A tryptophan near the N terminus of the target, a VapC family toxin from a Nitrospirales type II toxin-antitoxin system, marks where a strand and a helix of an 80-residue minibinder both meet its surface. All structures and binding outcomes here are computer predictions, not measurements.

Target sequence: MIKEGWLAVVQPPHWLAEVAAVIARLDPGRARRAVSLLDALELPVITDSEVYQKACDLSASLAPHVFDTLYHAVALYEPGTVLITADERYYRQAHTIGRIVRLHDFVPSAR

Starting binder: NRIRIALALKDDDEVRVLLDALFQVDEQNGGLAAEIVRLRRRRKKNEHKLRKARQEFLIRLLEAMREAFEERERRRRRRQ

Modelled complex:
């Protein structure tokens, strides 16, 4: 029997709007289709106030804007969850906090 | 075996990789994105199939993105 749900991607509430803003600028011709695909994935969104509180704490200690730290805050809020990032500056600032992995170090089919 | 992640994709380079990978995965996997959209129209009836299809798409998407970032890193090192 195939195991289902072995990979879960959980996000802060603004994730799709943030990605969509960039897509619309970089590739307006494919933007509607790309956003439709991302939305169809129905990634769980975490809106608990503790996530926002943690994001504020991270922003105060590390300086990145709350919209950036919300991703890390989601990972810290959800048990056993890591933030996957290609943002080397944020990684350098935040790696000692933990629960953060560079995208190029992440192997989603690991085993 | 469960892997849980949050995924931060916000700057131009990250989103460009995401865009290319989205369409690459769909094209290379027989219209998997179209299947996901179709299954959503009757979500309650197709819950199991939808979950499986989204899982497969997400795994292949992250693999494609990782490979793309690795290739960009190799190119940068060759120029130095």
């Amino acid at each position: 029997m195939i195991k289902e749900g072995w990979l879960a991607v959980v996000q802060p509430p603004h994730w799709l709007a943030e990605v969509a803003a960039v897509i619309a600028r970089l590739d307006p011709g494919r933007a509607r289709r790309a956003v439709s695909l991302l939305d169809a994935l129905e990634l769980p969104v975490i809106t608990d106030s503790e996530v926002y509180q943690k994001a504020c704490d991270l922003s105060a200690s590390l300086a990145p804007h709350v919209f950036d730290t919300l991703y890390h805050a989601v990972a810290l809020y959800e048990p056993g969850t890591v933030l996957i990032t290609a943002d080397e500056r944020y990684y350098r600032q935040a790696h000692t906090i933990g629960r953060i992995v560079r995208l190029h170090d992440f192997v989603p089919s690991a085993r | 075996n469960r892997i849980r992640i949050a995924l931060a994709l916000k700057d131009d380079d990250e989103v460009r990789v995401l865009l290319d990978a989205l369409f690459q995965v769909d094209e290379q996997n027989g219209g998997l994105a179209a299947e996901i959209v179709r299954l959503r129209r009757r979500r309650k009836k197709n819950e199991h199939k939808l979950r499986k299809a989204r899982q497969e798409f997400l795994i292949r998407l992250l693999e494609a993105m990782r490979e793309a970032f690795e290739e960009r890193e190799r190119r940068r090192r060759r120029r130095q």

That tryptophan is target Trp6. The binder's strand pairs with target residues 6 to 10 on one side and 82 to 84 on the other. Its first helix lies against a helical face of the target, its second passes target Ala40, and its third runs from target Glu42 to Leu103.

The first trial combines I3Q, I5V and A8G, which together are predicted to boost binding. In the binder's strand, Gln3 keeps the backbone pairing and trades contact with target Leu7 for hydrogen bonds to the backbone of target Val107 and Ser109, bonds an isoleucine side chain cannot make. Val5 retains its predecessor's hydrophobic partners, while Gly8, just past the strand, gives up target Tyr71. The new bonds may explain the gain, though no mutation is tested alone. This design becomes the current lead.

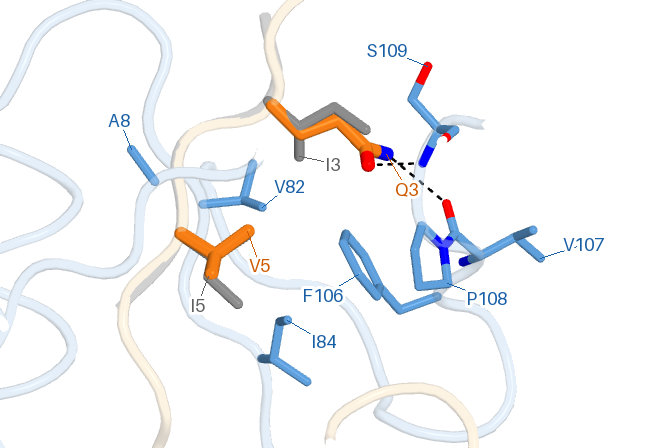
I5V and I3Q near target Ile84, Phe106, Val107 and Ser109, with old side chains gray, new ones orange and target residues blue. Throughout, dashed lines are the polar contacts of just the one model drawn; a bond that most other predictions lack is treated as absent in the text.

With L7V, K10R and I36V, predicted affinity is far lower. The shorter Val7 in the binder's strand no longer reaches target Val9 or Ile84. In the following loop, Arg10 moves the salt bridge from target Asp87 to Asp68 and leaves target Tyr71 and Tyr90. Binder Val36 still touches target Ala40, so the first two mutations are the likelier causes.

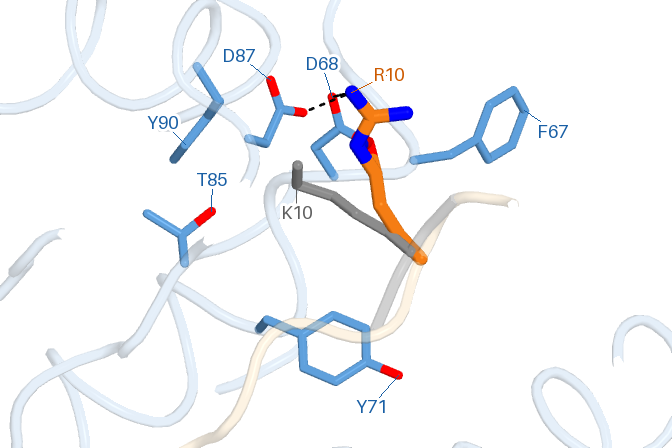
K10R among target Asp68, Tyr71, Asp87 and Tyr90.

E14Q, V15I and R40V are expected to reduce affinity. In the binder's first helix, Gln14 loses the hydrogen bonds that glutamate makes to target Thr85 and the backbone of Ala86 and Asp87. In the second, Val40 cannot replace arginine's salt bridges to target Asp39 and Glu42. Binder Ile15 adds contact with target Ile23, apparently too little to compensate.

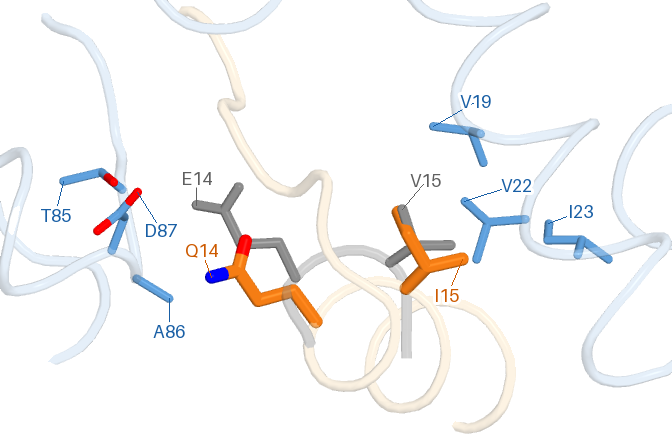
V15I and E14Q beside target Val19, Val22, Ile23 and Thr85 to Asp87.

The next trial, L7V, L58N and R66K, is predicted to diminish binding sharply. Binder Val7 again falls short of target Val9 and Ile84. In the third helix, polar Asn58 loses leucine's hold on target Val9 and Leu43, and Lys66 leaves target Leu103 and His104. Uncovering target Val9 from two directions may be especially costly.

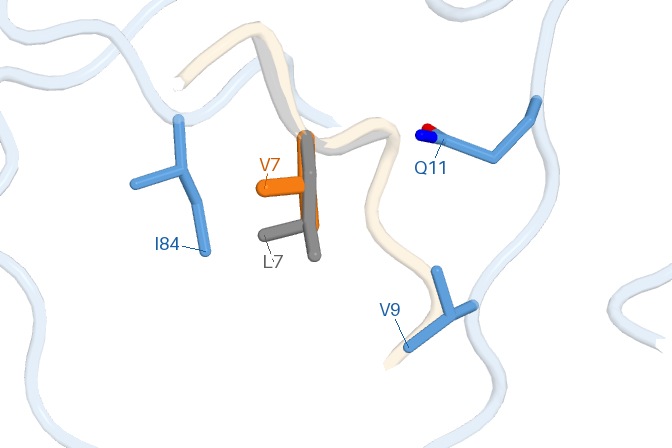
L7V with target Val9, Gln11 and Ile84.

R2E, A6D and L7I leave predicted affinity about the same. Binder Glu2 shifts from target Trp6 to Ala8, and Asp6 keeps the strand pairing while reaching target Val10, Gln11 and Val74. Binder Ile7 loses target Ile84 but holds Val9, suggesting that a side chain of leucine's size can suffice. The mutations are not carried forward.

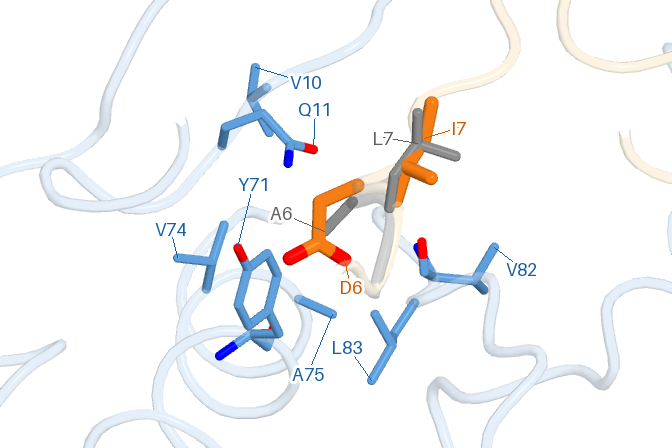
A6D and L7I near target Val10, Gln11, Val74 and Leu83.

Predicted affinity is lower with R2E, Q3W and L19H. Binder Trp3 still lies against target Phe106 and Pro108, but lacks glutamine's hydrogen bonds to the target's C-terminal loop, a plausible source of the loss. Binder Glu2 stays on target Trp6, and His19 in the first helix gains a hydrogen bond to target Asp27 without rescuing the combination.

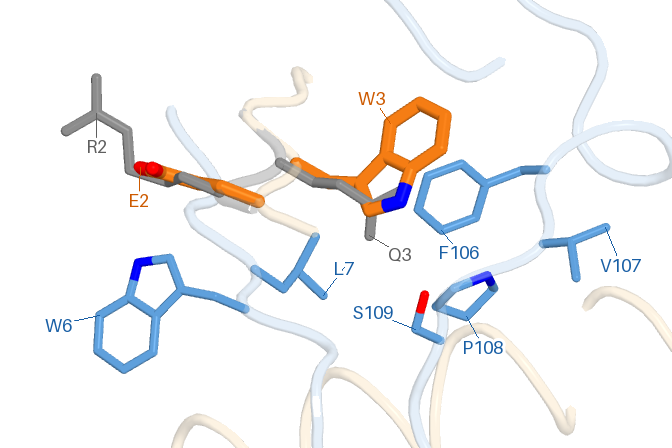
Q3W and R2E with target Trp6 and Phe106 to Ser109.

A6R, E14K and L19Q are expected to reduce affinity greatly. The binder cannot be placed reliably, so contacts offer no explanation. Judging from the current lead, a long arginine may crowd the strand beside target Leu83, lysine cannot accept the hydrogen bonds that binder Glu14 does, and glutamine is a more polar partner for target Ile23.

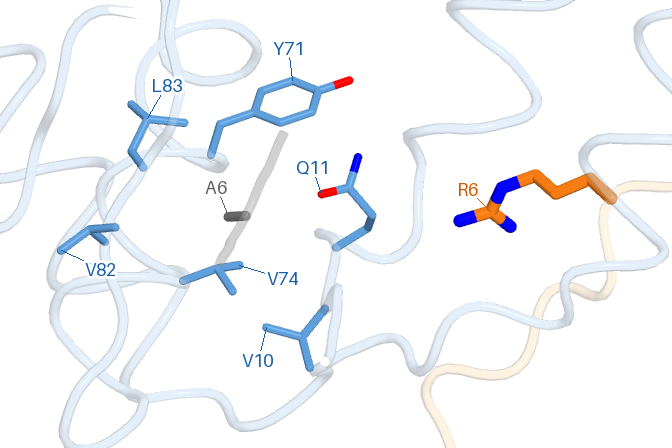
A6R laid onto the current lead's pose, near target Val10, Tyr71, Val74 and Leu83.

For A6V, L9E and M65Y, predicted affinity is much lower. Binder Leu9 normally rests on target Trp15, Val19 and Tyr71. Glutamate at this loop position keeps only the tyrosine and brings negative charge close to target Asp68 and Asp87, so repulsion and lost hydrophobic contact are likely causes. Binder Val6 gains neighbours, including target Val74 and Ala75, while Tyr65 remains on target Leu103.

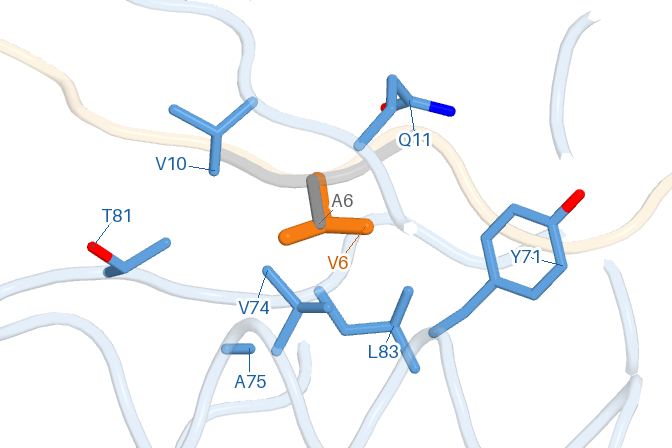
A6V among target Val10, Tyr71, Val74, Ala75 and Leu83.

Together, D12N, L22I and R54E are predicted to diminish binding substantially. Arg54, in the binder's third helix, forms a salt bridge with target Glu42 and hydrogen bonds to the backbone of target Ala40 and Leu41. Glutamate loses these and may be repelled by this acidic patch. In the first helix, Asn12 turns a salt bridge with target Arg25 into a hydrogen bond, and Ile22 loses target Ala34.

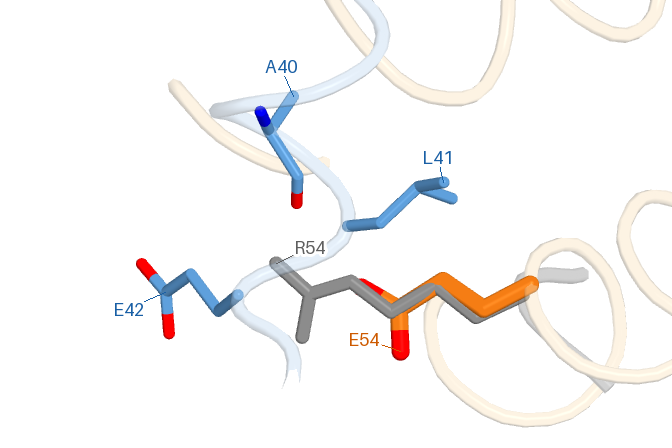
R54E beside target Ala40, Leu41 and Glu42.

D11T, D26E and R54Q are expected to enhance affinity. Thr11 in the binder's loop rests against target Asp87, removing a close approach of like charges, which plausibly drives the gain. Binder Glu26 preserves the salt bridge to target Arg33. Binder Gln54 hydrogen bonds to target Glu42 and the Ala40 backbone, suggesting that a neutral donor can stand in for arginine. All three mutations enter the current lead.

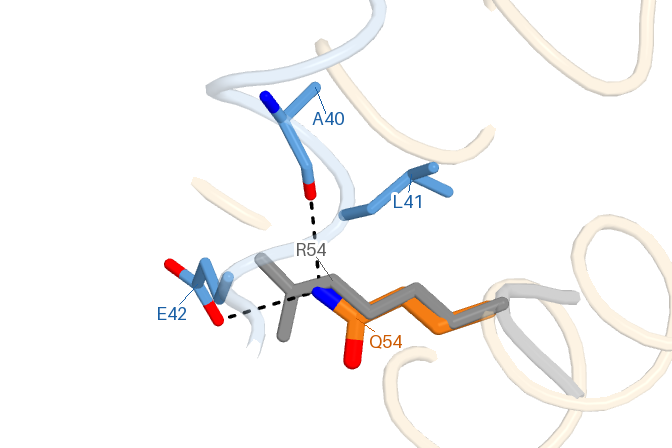
R54Q beside target Ala40, Leu41 and Glu42.

Predicted binding is essentially unchanged by N1S, R2V and A6V. Binder Ser1 loses a backbone hydrogen bond to target Ser109, Val2 stays on target Trp6, and Val6 adds target Tyr71 and Ala75. Valine thus seems tolerable at position 6, which strengthens the case against L9E in the earlier trial. The current lead stays as it is.

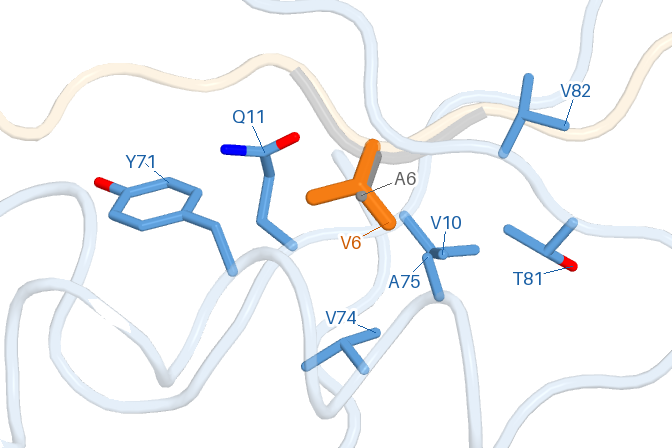
A6V near target Tyr71, Val74 and Ala75.

With E14Y, F23L and L61P, predicted affinity is far lower. Binder Tyr14 touches target Ala86 and Leu103 but abandons glutamate's hydrogen bonds, and the smaller Leu23 loses target Ala34. Binder Leu61 only grazes the target, yet proline there could disrupt the third helix because it lacks a backbone amide hydrogen.

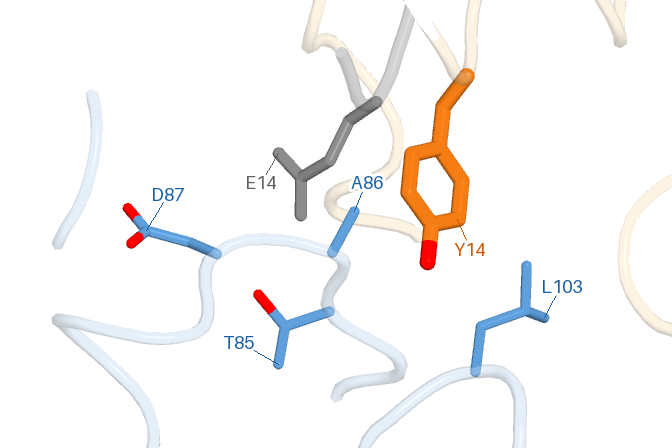
E14Y with target Thr85, Ala86, Asp87 and Leu103.

A trial of A6F, H48Y and L62Y is predicted to diminish binding severely. Binder Phe6 spreads onto target Val10, Gln11, Pro12 and Tyr71, while binder Leu9 loses target Trp15 and Tyr71, hinting that the ring displaces the loop. In the third helix, Tyr48 leaves target Glu4, and Tyr62 adds a hydrogen bond to the backbone of target Phe106. Extra contacts need not mean a better fit.

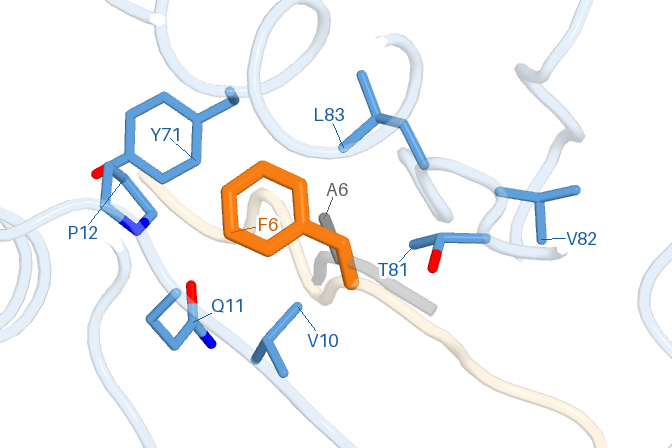
A6F among target Val10, Gln11, Pro12, Tyr71 and Leu83.

L22V, M65Q and F69P are expected to reduce affinity markedly. Binder Gln65 and Pro69 both lose target Leu103, and the phenylalanine's contacts with target Ala86 and His104 vanish too. Binder Val22 no longer reaches target Ala34. The whole binder shifts, perhaps because its third helix has lost a hydrophobic anchor and acquired a proline.

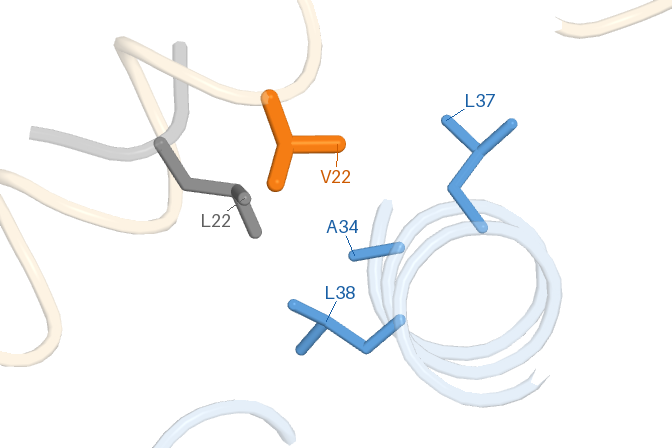
L22V beside target Ala34, Leu37 and Leu38.

R2V, I59V and E63D make little difference to predicted affinity. In the binder's third helix, Val59 exchanges target Trp6 for Pro108, and Asp63 adds a salt bridge to target Arg111. That arginine ends the chain and may be too mobile to contribute much. Binder Val2 only brushes the target, and the current lead is retained.

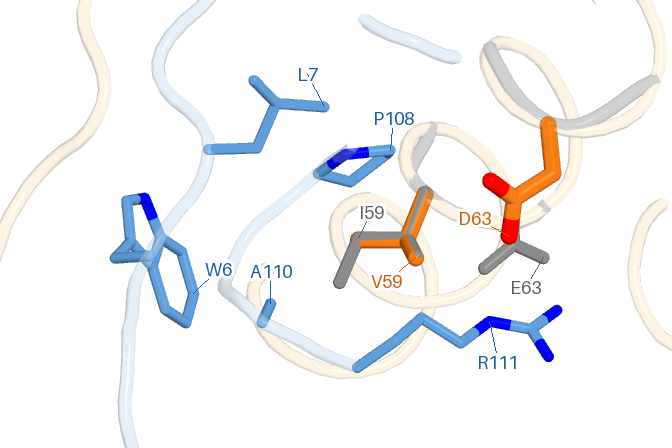
I59V and E63D near target Trp6, Leu7, Pro108 and Arg111.

Predicted affinity is much lower after A6I, E14Y and L61T. Binder Tyr14 finds a hydrogen bond to the backbone of target Ile84 but again forfeits those to target Thr85, Ala86 and Asp87. Binder Ile6 reaches target Tyr71 as binder Leu9 loses it, and Thr61 makes no lasting contact. With no proline involved, the lost glutamate and crowding at position 6 are reasonable suspects.

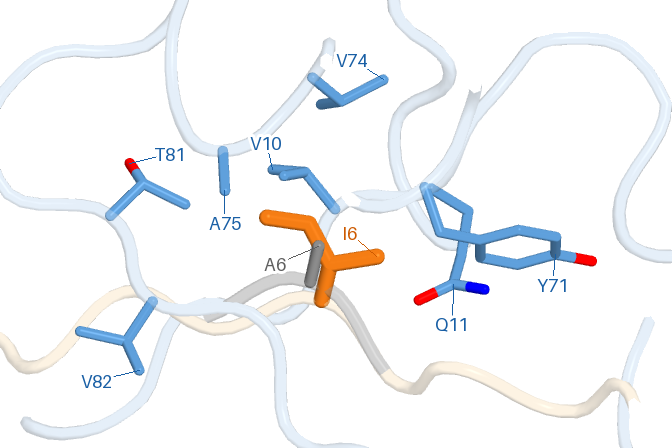
A6I among target Val10, Tyr71, Val74, Ala75 and Thr81.

K10E, I59M and R66F are predicted to diminish binding. Binder Glu10 gains a hydrogen bond to target Thr85, but faces target Asp87 with a like charge where lysine forms a salt bridge. Binder Met59 moves toward target Ile2 and Gly5, and Phe66 settles against target Ile84, Leu103 and Phe106. Binder Gln3 also loses its bonds to the backbone of the target's C-terminal loop, so charge reversal may be only part of the cost.

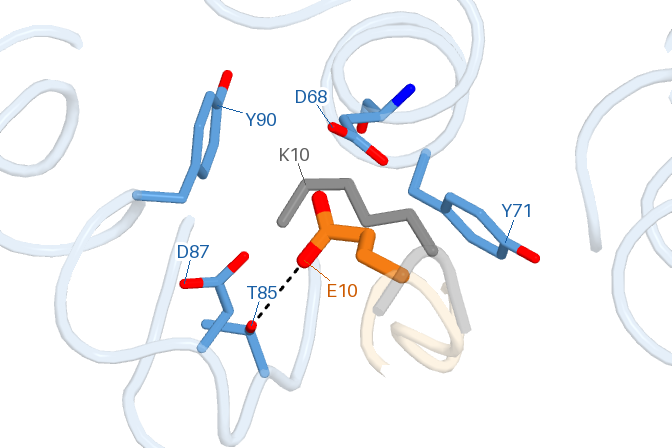
K10E with target Asp68, Tyr71, Thr85 and Asp87.

L7A, Q55E and F69N are expected to reduce affinity steeply. Binder Ala7 keeps its backbone hydrogen bond to target Gln11 but cannot reach target Ile84, and nearby binder Leu9 loses its hydrophobic partners. Binder Asn69 retains only target Leu103. Since Glu55 still bonds to the target's backbone, lost nonpolar packing seems the likelier explanation.

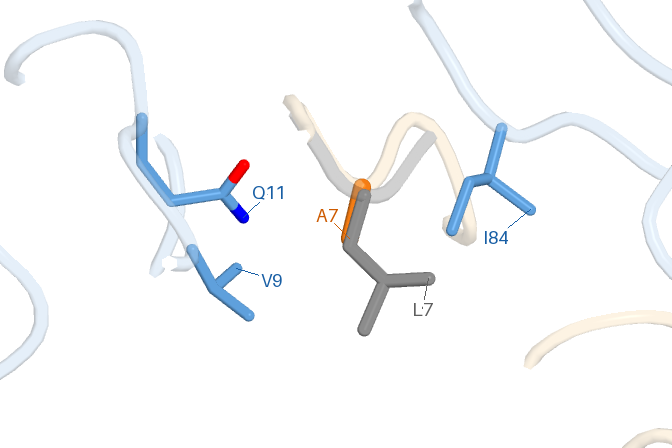
L7A with target Val9, Gln11 and Ile84.

The best design overall carries I3Q, I5V, A8G, D11T, D26E and R54Q. Its predicted affinity is far higher than the starting binder's, and its interface is modelled with confidence.

Final binder: NRQRVALGLKTDDEVRVLLDALFQVEEQNGGLAAEIVRLRRRRKKNEHKLRKAQQEFLIRLLEAMREAFEERERRRRRRQ

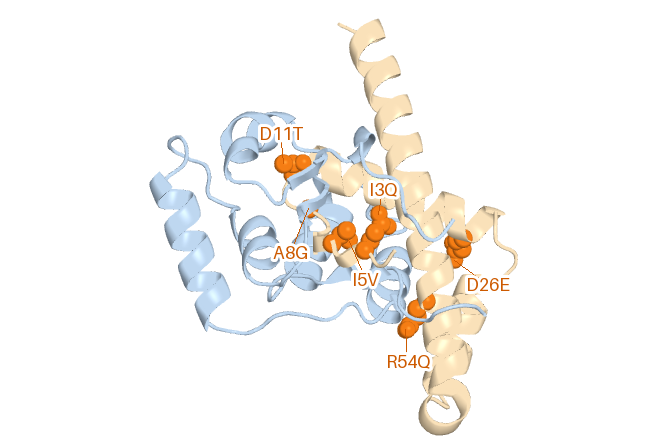
The whole complex, with the target pale blue, the binder pale orange and side chains that differ from the start as orange spheres.

Because mutations come in groups, preferences at single positions remain inferences. The predictions favor a binder strand paired with the target on both edges, with glutamine at position 3 to bond to the target's C-terminal loop, valine at 5, a compact residue at 6, and leucine or isoleucine at 7. They also favor hydrophobic side chains around it: binder Leu9 on target Trp15 and Tyr71, Leu22 and Phe23 around target Ala34, Leu58 on target Val9, and Met65 and Phe69 on target Leu103.

Among polar positions, they favor binder Lys10 and a neutral Thr11 beside target Asp87, Glu14 accepting hydrogen bonds from target residues 85 to 87, and Arg40 with a hydrogen bond donor at 54 facing target Glu42. They argue against acidic residues at binder positions 9, 10, 11 and 54, bulky ones at 6, shortened or polar replacements for the hydrophobic anchors, and proline in the third helix.